Researcher: The target is the copper chaperone PCu(A)C from Sphingomonadaceae: MGVAAMALASCSPPKELSVDGAWVRLGAVTGRPAAAYFTVHGGPTPATLISATTDVAIRSEMHETMDKGGMSTMTPLAKVEIPANTDVAFAPGGRHVMLFDMNSGIKPADRVTLTFAFADGTRIINNATVVAAGTPVGK

The starting minibinder is: MSIEEKIEAQAEFFRKKIEKAMKAGKSPKETKKLKNKLLDIGLFIFDEQGKGKEFAKAFEKAVKKL

The predicted pose of the binder on its target:
Amino acid sequence: MGVAAMALASCSPPKELSVDGAWVRLGAVTGRPAAAYFTVHGGPTPATLISATTDVAIRSEMHETMDKGGMSTMTPLAKVEIPANTDVAFAPGGRHVMLFDMNSGIKPADRVTLTFAFADGTRIINNATVVAAGTPVGK
Amino acid sequence: MSIEEKIEAQAEFFRKKIEKAMKAGKSPKETKKLKNKLLDIGLFIFDEQGKGKEFAKAFEKAVKKL
Repeated sequence: MGVAAMALASCSPPKELSVDGAWVRLGAVTGRPAAAYFTVHGGPTPATLISATTDVAIRSEMHETMDKGGMSTMTPLAKVEIPANTDVAFAPGGRHVMLFDMNSGIKPADRVTLTFAFADGTRIINNATVVAAGTPVGK
Repeated sequence: MSIEEKIEAQAEFFRKKIEKAMKAGKSPKETKKLKNKLLDIGLFIFDEQGKGKEFAKAFEKAVKKL
């Protein structure tokens, strides 16, 4: 049976490269970095995330926190590979974005714009909800 | 290790990195840059646990020993 029979199958949208779940935690000490977190959903082909930036901070850097022997270290990430059909999380305790010199007028519950740039020139824009400094994050 | 013990250990770990740079002949400007970088890292790490200010105090105390 041709095209009509296919209508009985569950139709899902094609996966596409996307970002969601974006939020920003303000720094606890005035003038010190805030954090950005989000999830990248890989599309049908691999992608490479080059940067995550916002117009309300002077500079941003991608890093990964590693906990070894009770000591935390932080390694800069110049790029992050996004395998096809794979979610890559930027979450507390792991990968994150440090936001330096954030505009002091940004308050909890504000929304700020994050721009995600990929190696192929793709740019994705998301709003991120800002949360208070020192807000406990998930397990 | 308790969070308080982790804070003290992390601050001491960073103090030792600064001391190593000083002993290797790094300039005061270079060591100030390193101090600020390590402060930002520690604040970031412990802000995830709501303890960034506590880290800042422990770091300041540790660095004064230099």

Modeller: Every structure and binding effect described here is computed, not measured.

Researcher: Binder Asp47 rests against target Ala28 and hydrogen-bonds to its backbone. Is the aspartate 47 to serine mutant predicted to bind more strongly or weakly than the starting design?

Modeller: More weakly, so the start remains our baseline. The mutant cannot be placed reliably on the target. Serine may lack the reach or charge this site needs.

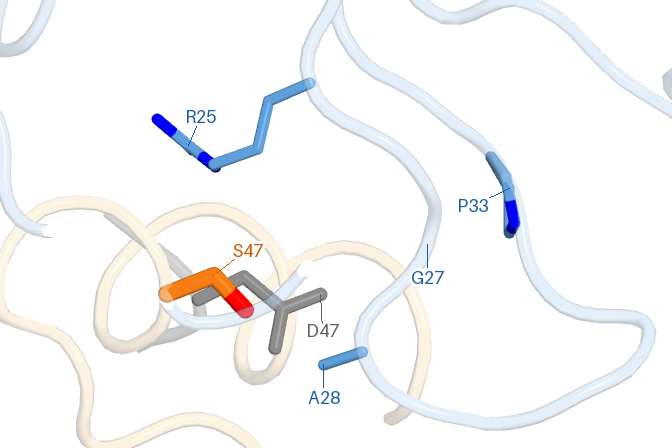
Aspartate 47 to serine, with the old side chain gray, the new one orange, and target Arg25, Gly27, Ala28 and Pro33 blue. Throughout, dashed lines are the polar contacts of just the one model drawn; the discussion ignores those that don't recur across predictions.

Researcher: Binder Ile41, in helix 2, touches target Met74. Is isoleucine 41 to glutamate a predicted gain or loss?

Modeller: Seemingly a gain, and it becomes the baseline. Glutamate still touches Met74. Binder Phe13 now reaches target Thr73, binder Ile45 reaches Met74, and binder Phe44 gains a backbone hydrogen bond to target Arg25, suggesting the binder settles more snugly.

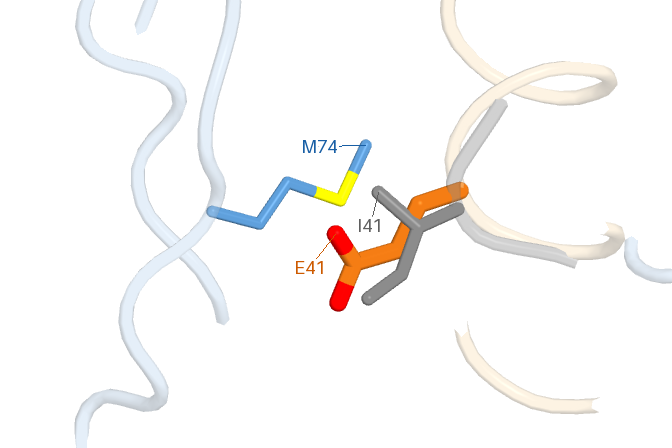
Isoleucine 41 to glutamate, beside target Met74.

Researcher: Binder Leu39 lies against target Arg32. Is leucine 39 to phenylalanine expected to hold the target more firmly than the baseline?

Modeller: Yes, more firmly, and it is carried forward. The ring keeps that contact, perhaps offering arginine a broader surface. The gain comes despite binder Phe44 losing its new hydrogen bond and binder Asp47 losing touch with target Gly27 and Ala133.

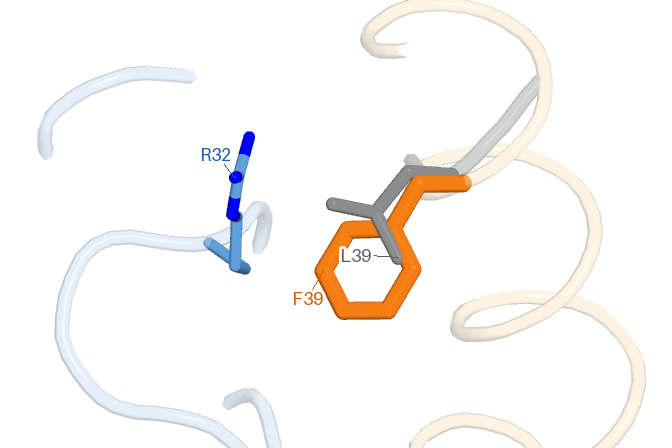
Leucine 39 to phenylalanine, beside target Arg32.

Researcher: Binder Glu48 touches target Tyr37 and Pro92, and hydrogen-bonds to Tyr37 and the Gly93 backbone. Does glutamate 48 to methionine make predicted binding stronger or weaker?

Modeller: Far weaker. Methionine touches Pro92 and Gly93 but loses the hydrogen bonds, probably the main cost. Binder Asp47 also shifts its hydrogen bond from target Ala28 to Gly134.

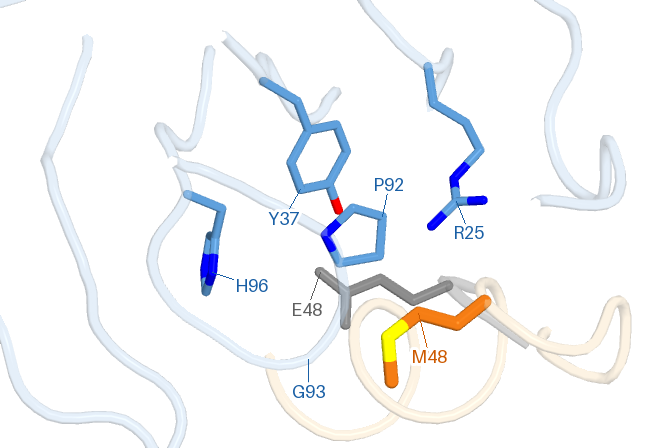
Glutamate 48 to methionine, near target Tyr37, Pro92 and Gly93.

Researcher: Binder Lys53, in helix 3, leans on target Ala28. Is lysine 53 to glutamine a computed gain or loss?

Modeller: Apparently a loss. Glutamine makes a hydrogen bond to the Ala28 backbone, so the contacts do not explain the decline.

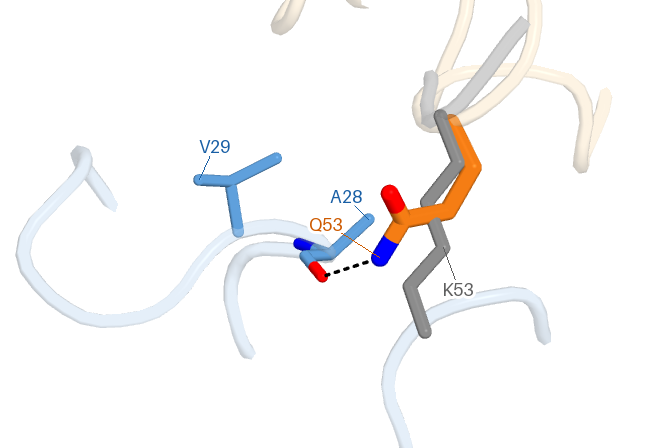
Lysine 53 to glutamine, beside target Ala28 and Val29.

Researcher: Binder Asp40 forms a salt bridge with target Arg32 and touches Pro33. Does aspartate 40 to glutamate leave the modelled target more firmly bound?

Modeller: No, much less firmly. Glutamate only grazes Arg32, and contacts with target Ala28, Val29 and Tyr37 are lost elsewhere. The charge is unchanged, so the extra carbon probably spoils the salt bridge's geometry.

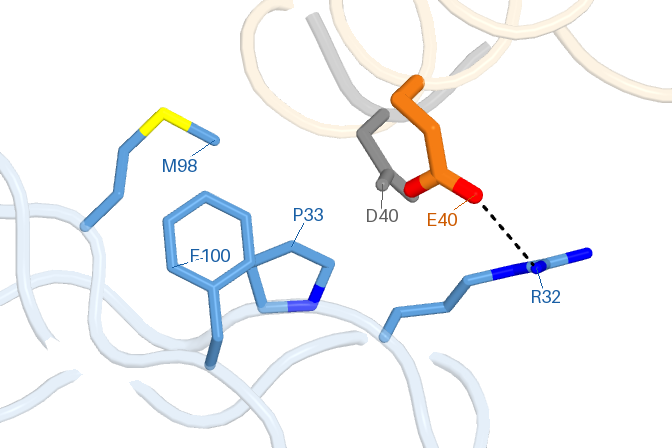
Aspartate 40 to glutamate, near target Arg32 and Pro33.

Researcher: Binder Ile45 sits against target Ser72. Is the isoleucine 45 to methionine mutant a stronger or weaker binder in the predictions?

Modeller: Weaker. Methionine spans target Ser72, Thr73 and Met74, but the baseline's salt bridge between binder Asp47 and target Arg25 disappears. That loss may outweigh the wider contact.

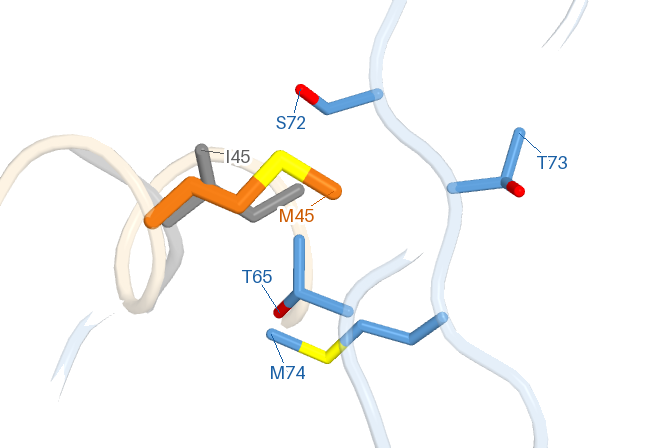
Isoleucine 45 to methionine, near target Ser72, Thr73 and Met74.

Researcher: Returning to binder Lys53, against target Ala28, is lysine 53 to phenylalanine a predicted gain or loss?

Modeller: Seemingly a large loss. The ring touches target Val29 as well as Ala28, but may be too bulky and rigid beside this loop.

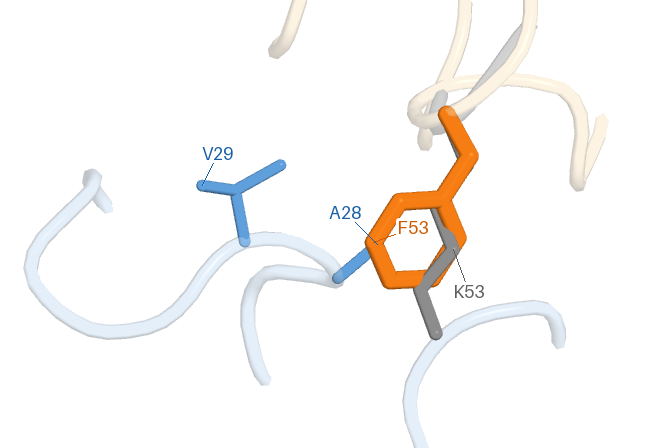
Lysine 53 to phenylalanine, beside target Ala28 and Val29.

Researcher: Binder Asp47 now pairs with target Arg25, besides touching Ala28 and bonding to its backbone. Is aspartate 47 to methionine expected to grip more firmly?

Modeller: No, far less firmly, and no dependable bound arrangement emerges. As serine also fares worse, the carboxylate probably helps anchor the binder.

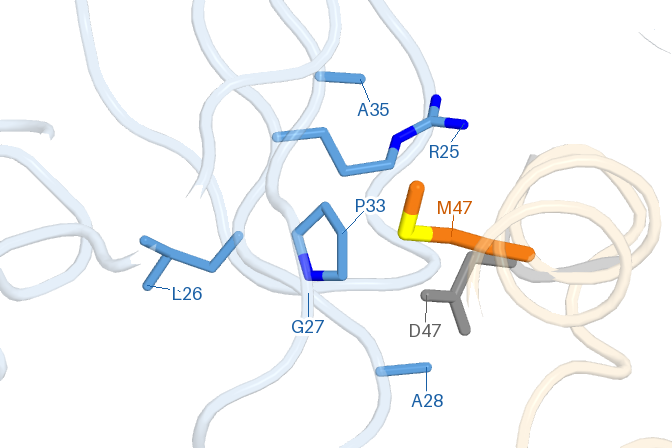
Aspartate 47 to methionine, near target Arg25, Gly27 and Ala28.

Researcher: Binder Phe44 meets target Ala35, Met74, His96 and Met98, all on strands. Does phenylalanine 44 to valine make computed binding stronger or weaker?

Modeller: Stronger, and this mutant becomes the baseline. Valine gives up Ala35 but keeps the rest, while binder Asp47 now leans on target Arg25 instead of Ala28, retaining its hydrogen bond. A smaller hydrophobic group may let helix 2 seat better.

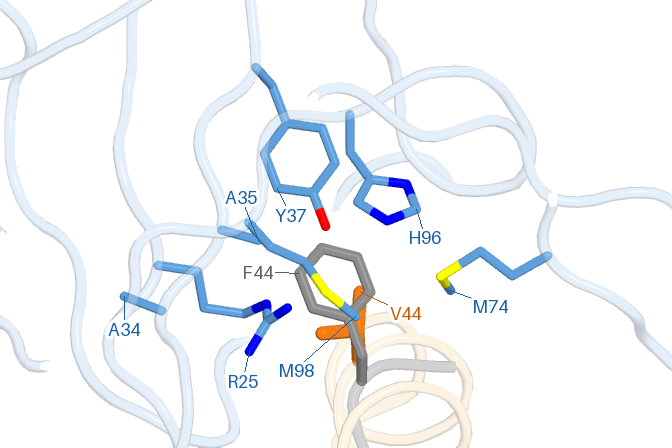
Phenylalanine 44 to valine, near target Ala35, Met74, His96 and Met98.

Researcher: Binder Gly52, in helix 3, just brushes target Ala28. Is glycine 52 to lysine a modelled gain or loss?

Modeller: A large loss, it seems, with no trustworthy placement on the target. There may be little room for a side chain, or the binder may need glycine's backbone flexibility.

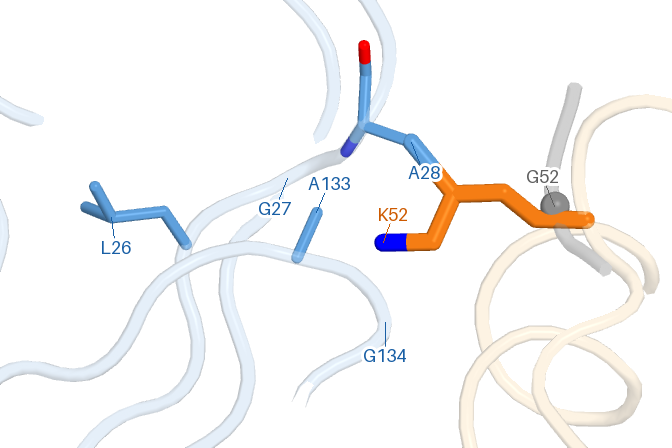
Glycine 52 to lysine, near target Ala28, Ala133 and Gly134.

Researcher: Binder Phe13, in helix 1, contacts target Met71 and Thr73. Is phenylalanine 13 to tyrosine predicted to bind more firmly?

Modeller: No, about as firmly, so phenylalanine stays. Tyrosine keeps the same partners, suggesting its hydroxyl adds little.

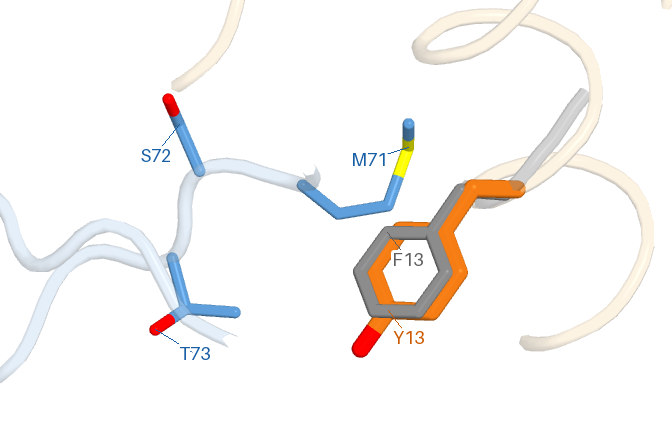
Phenylalanine 13 to tyrosine, beside target Met71, Ser72 and Thr73.

Researcher: Binder Glu41 touches target Met74. Does the reversal, glutamate 41 to isoleucine, give stronger or weaker predicted binding?

Modeller: Weaker. Isoleucine also touches Met74, so the contacts offer no explanation, but the preference for glutamate persists in this baseline.

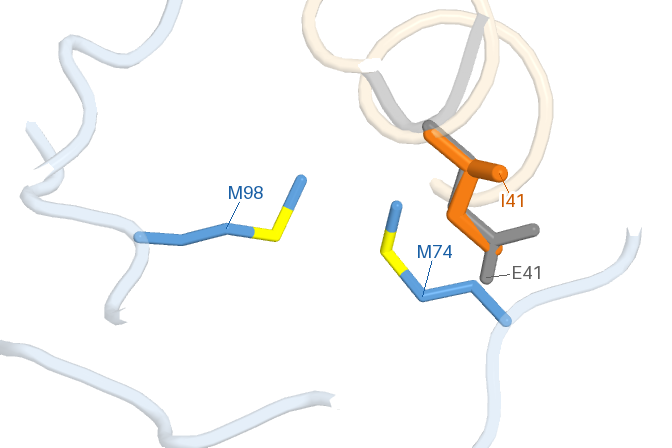
Glutamate 41 to isoleucine, near target Met74 and Met98.

Researcher: Binder Gln10 rests on target Ser72 and hydrogen-bonds to its backbone. Is glutamine 10 to phenylalanine an expected gain or loss?

Modeller: Seemingly a loss. The ring touches target Met71 and Ser72 but cannot make that bond. Binder Ala9 and Phe13 lose target Met71 and Thr73 respectively, so glutamine may help position helix 1.

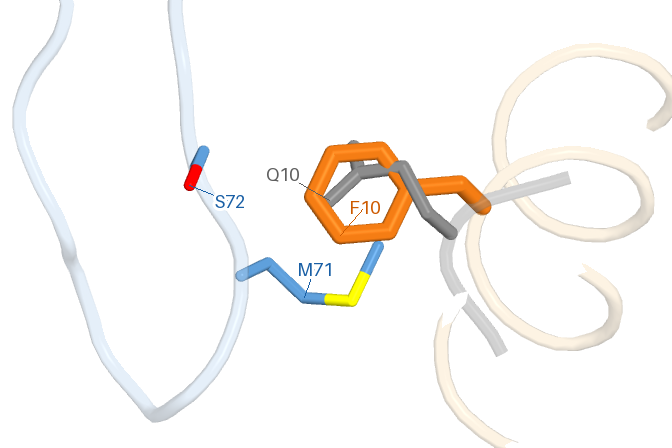
Glutamine 10 to phenylalanine, beside target Met71 and Ser72.

Researcher: Binder Lys53 still meets target Ala28. Does lysine 53 to leucine hold the modelled target more firmly?

Modeller: No, about as firmly, and lysine stays. Leucine keeps the contact, suggesting the positive charge is dispensable. Binder Asp47 loses its salt bridge to target Arg25 without evident cost, so that bridge alone may not explain the earlier result at binder position 45.

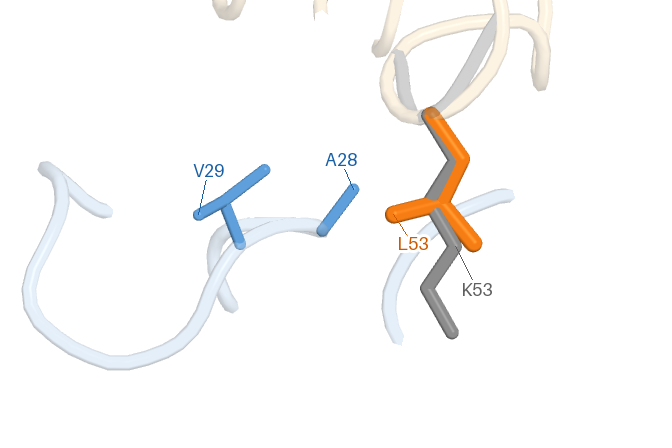
Lysine 53 to leucine, beside target Ala28 and Val29.

Researcher: Back at binder Gly52, which skims target Ala28, is the glycine 52 to phenylalanine mutant predicted to be stronger or weaker?

Modeller: Far weaker, and its position on the target is uncertain. As with lysine, crowding or backbone strain is plausible.

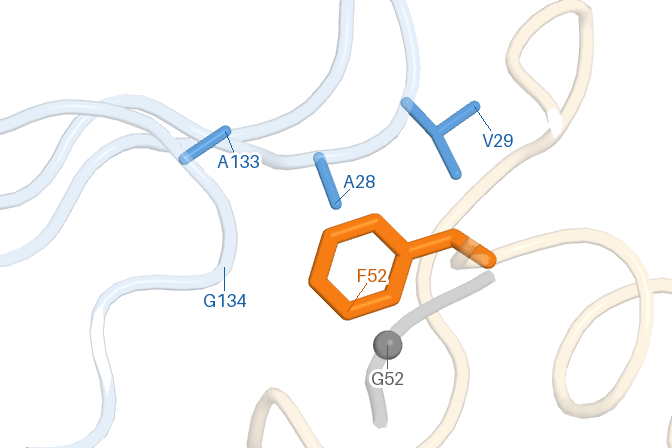
Glycine 52 to phenylalanine, laid onto the baseline's pose, near target Ala28, Val29, Ala133 and Gly134.

Researcher: With binder Lys53 against target Ala28, is lysine 53 to valine a computed gain or loss?

Modeller: Seemingly neither, so the baseline stands. Valine scarcely reaches Ala28, which suggests close contact here contributes little.

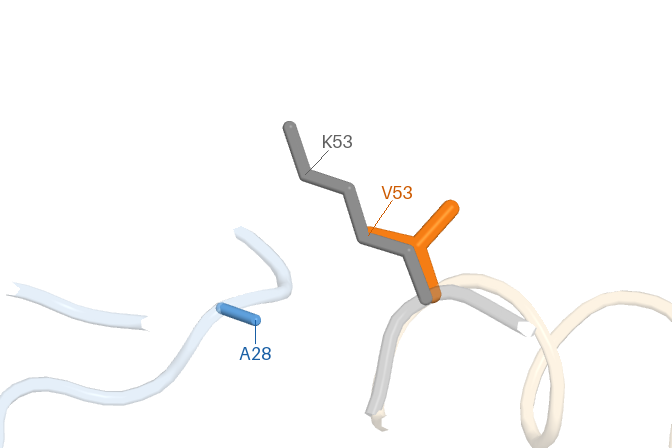
Lysine 53 to valine, beside target Ala28.

Researcher: Binder Glu48 still touches target Pro92 and bonds to Tyr37 and the Gly93 backbone. Is glutamate 48 to tyrosine expected to bind more firmly?

Modeller: No, less firmly. Tyrosine lies against target Arg25, Pro92 and Val137 but makes neither hydrogen bond. As with methionine, surface contact seems a poor substitute.

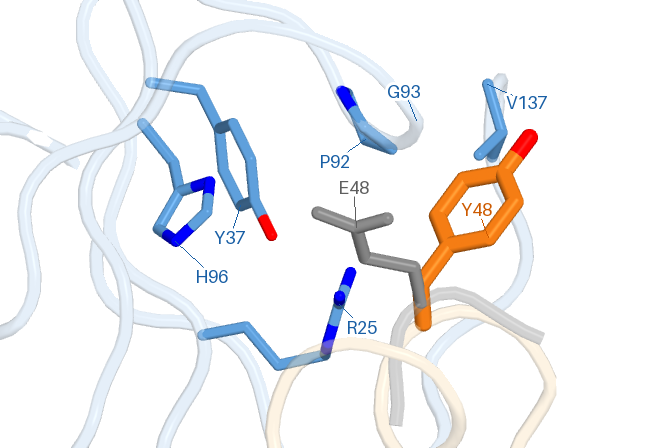
Glutamate 48 to tyrosine, near target Arg25, Tyr37, Pro92, Gly93 and Val137.

Researcher: Which design is best overall?

Modeller: The one combining isoleucine 41 to glutamate, leucine 39 to phenylalanine and phenylalanine 44 to valine. It is predicted to bind far better than the start, with a confidently modelled interface.

Its sequence is: MSIEEKIEAQAEFFRKKIEKAMKAGKSPKETKKLKNKLFDEGLVIFDEQGKGKEFAKAFEKAVKKL

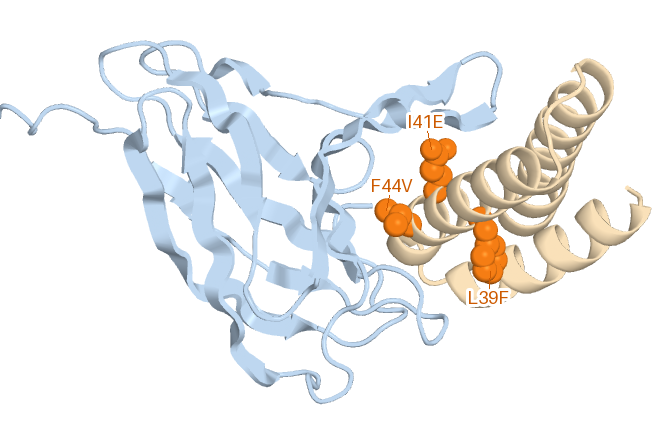
The final complex, with the target pale blue, the binder pale orange and side chains that differ from the start as orange spheres.

Researcher: What does this target want from a binder?

Modeller: The predictions favor precisely placed carboxylates along binder helix 2: Asp40 for target Arg32, Asp47 for target Arg25 and the Ala28 backbone, and Glu48 for target Tyr37 and the Gly93 backbone. Around these, they favor aromatic Phe39 against target Arg32, compact Val44 against target Met74, His96 and Met98, and Glu41 and branched Ile45 beside target Met74. On binder helix 1, they favor Gln10 bonding to the target's Ser72 backbone, with either phenylalanine or tyrosine at 13.

They argue against lengthening binder Asp40, removing the carboxylates at 47 and 48, or putting a large residue at Gly52. Binder position 53 accepts lysine, leucine or valine, but glutamine and especially phenylalanine fare worse. Above all, the predictions favor keeping well-placed hydrogen bonds over trading them for bulk.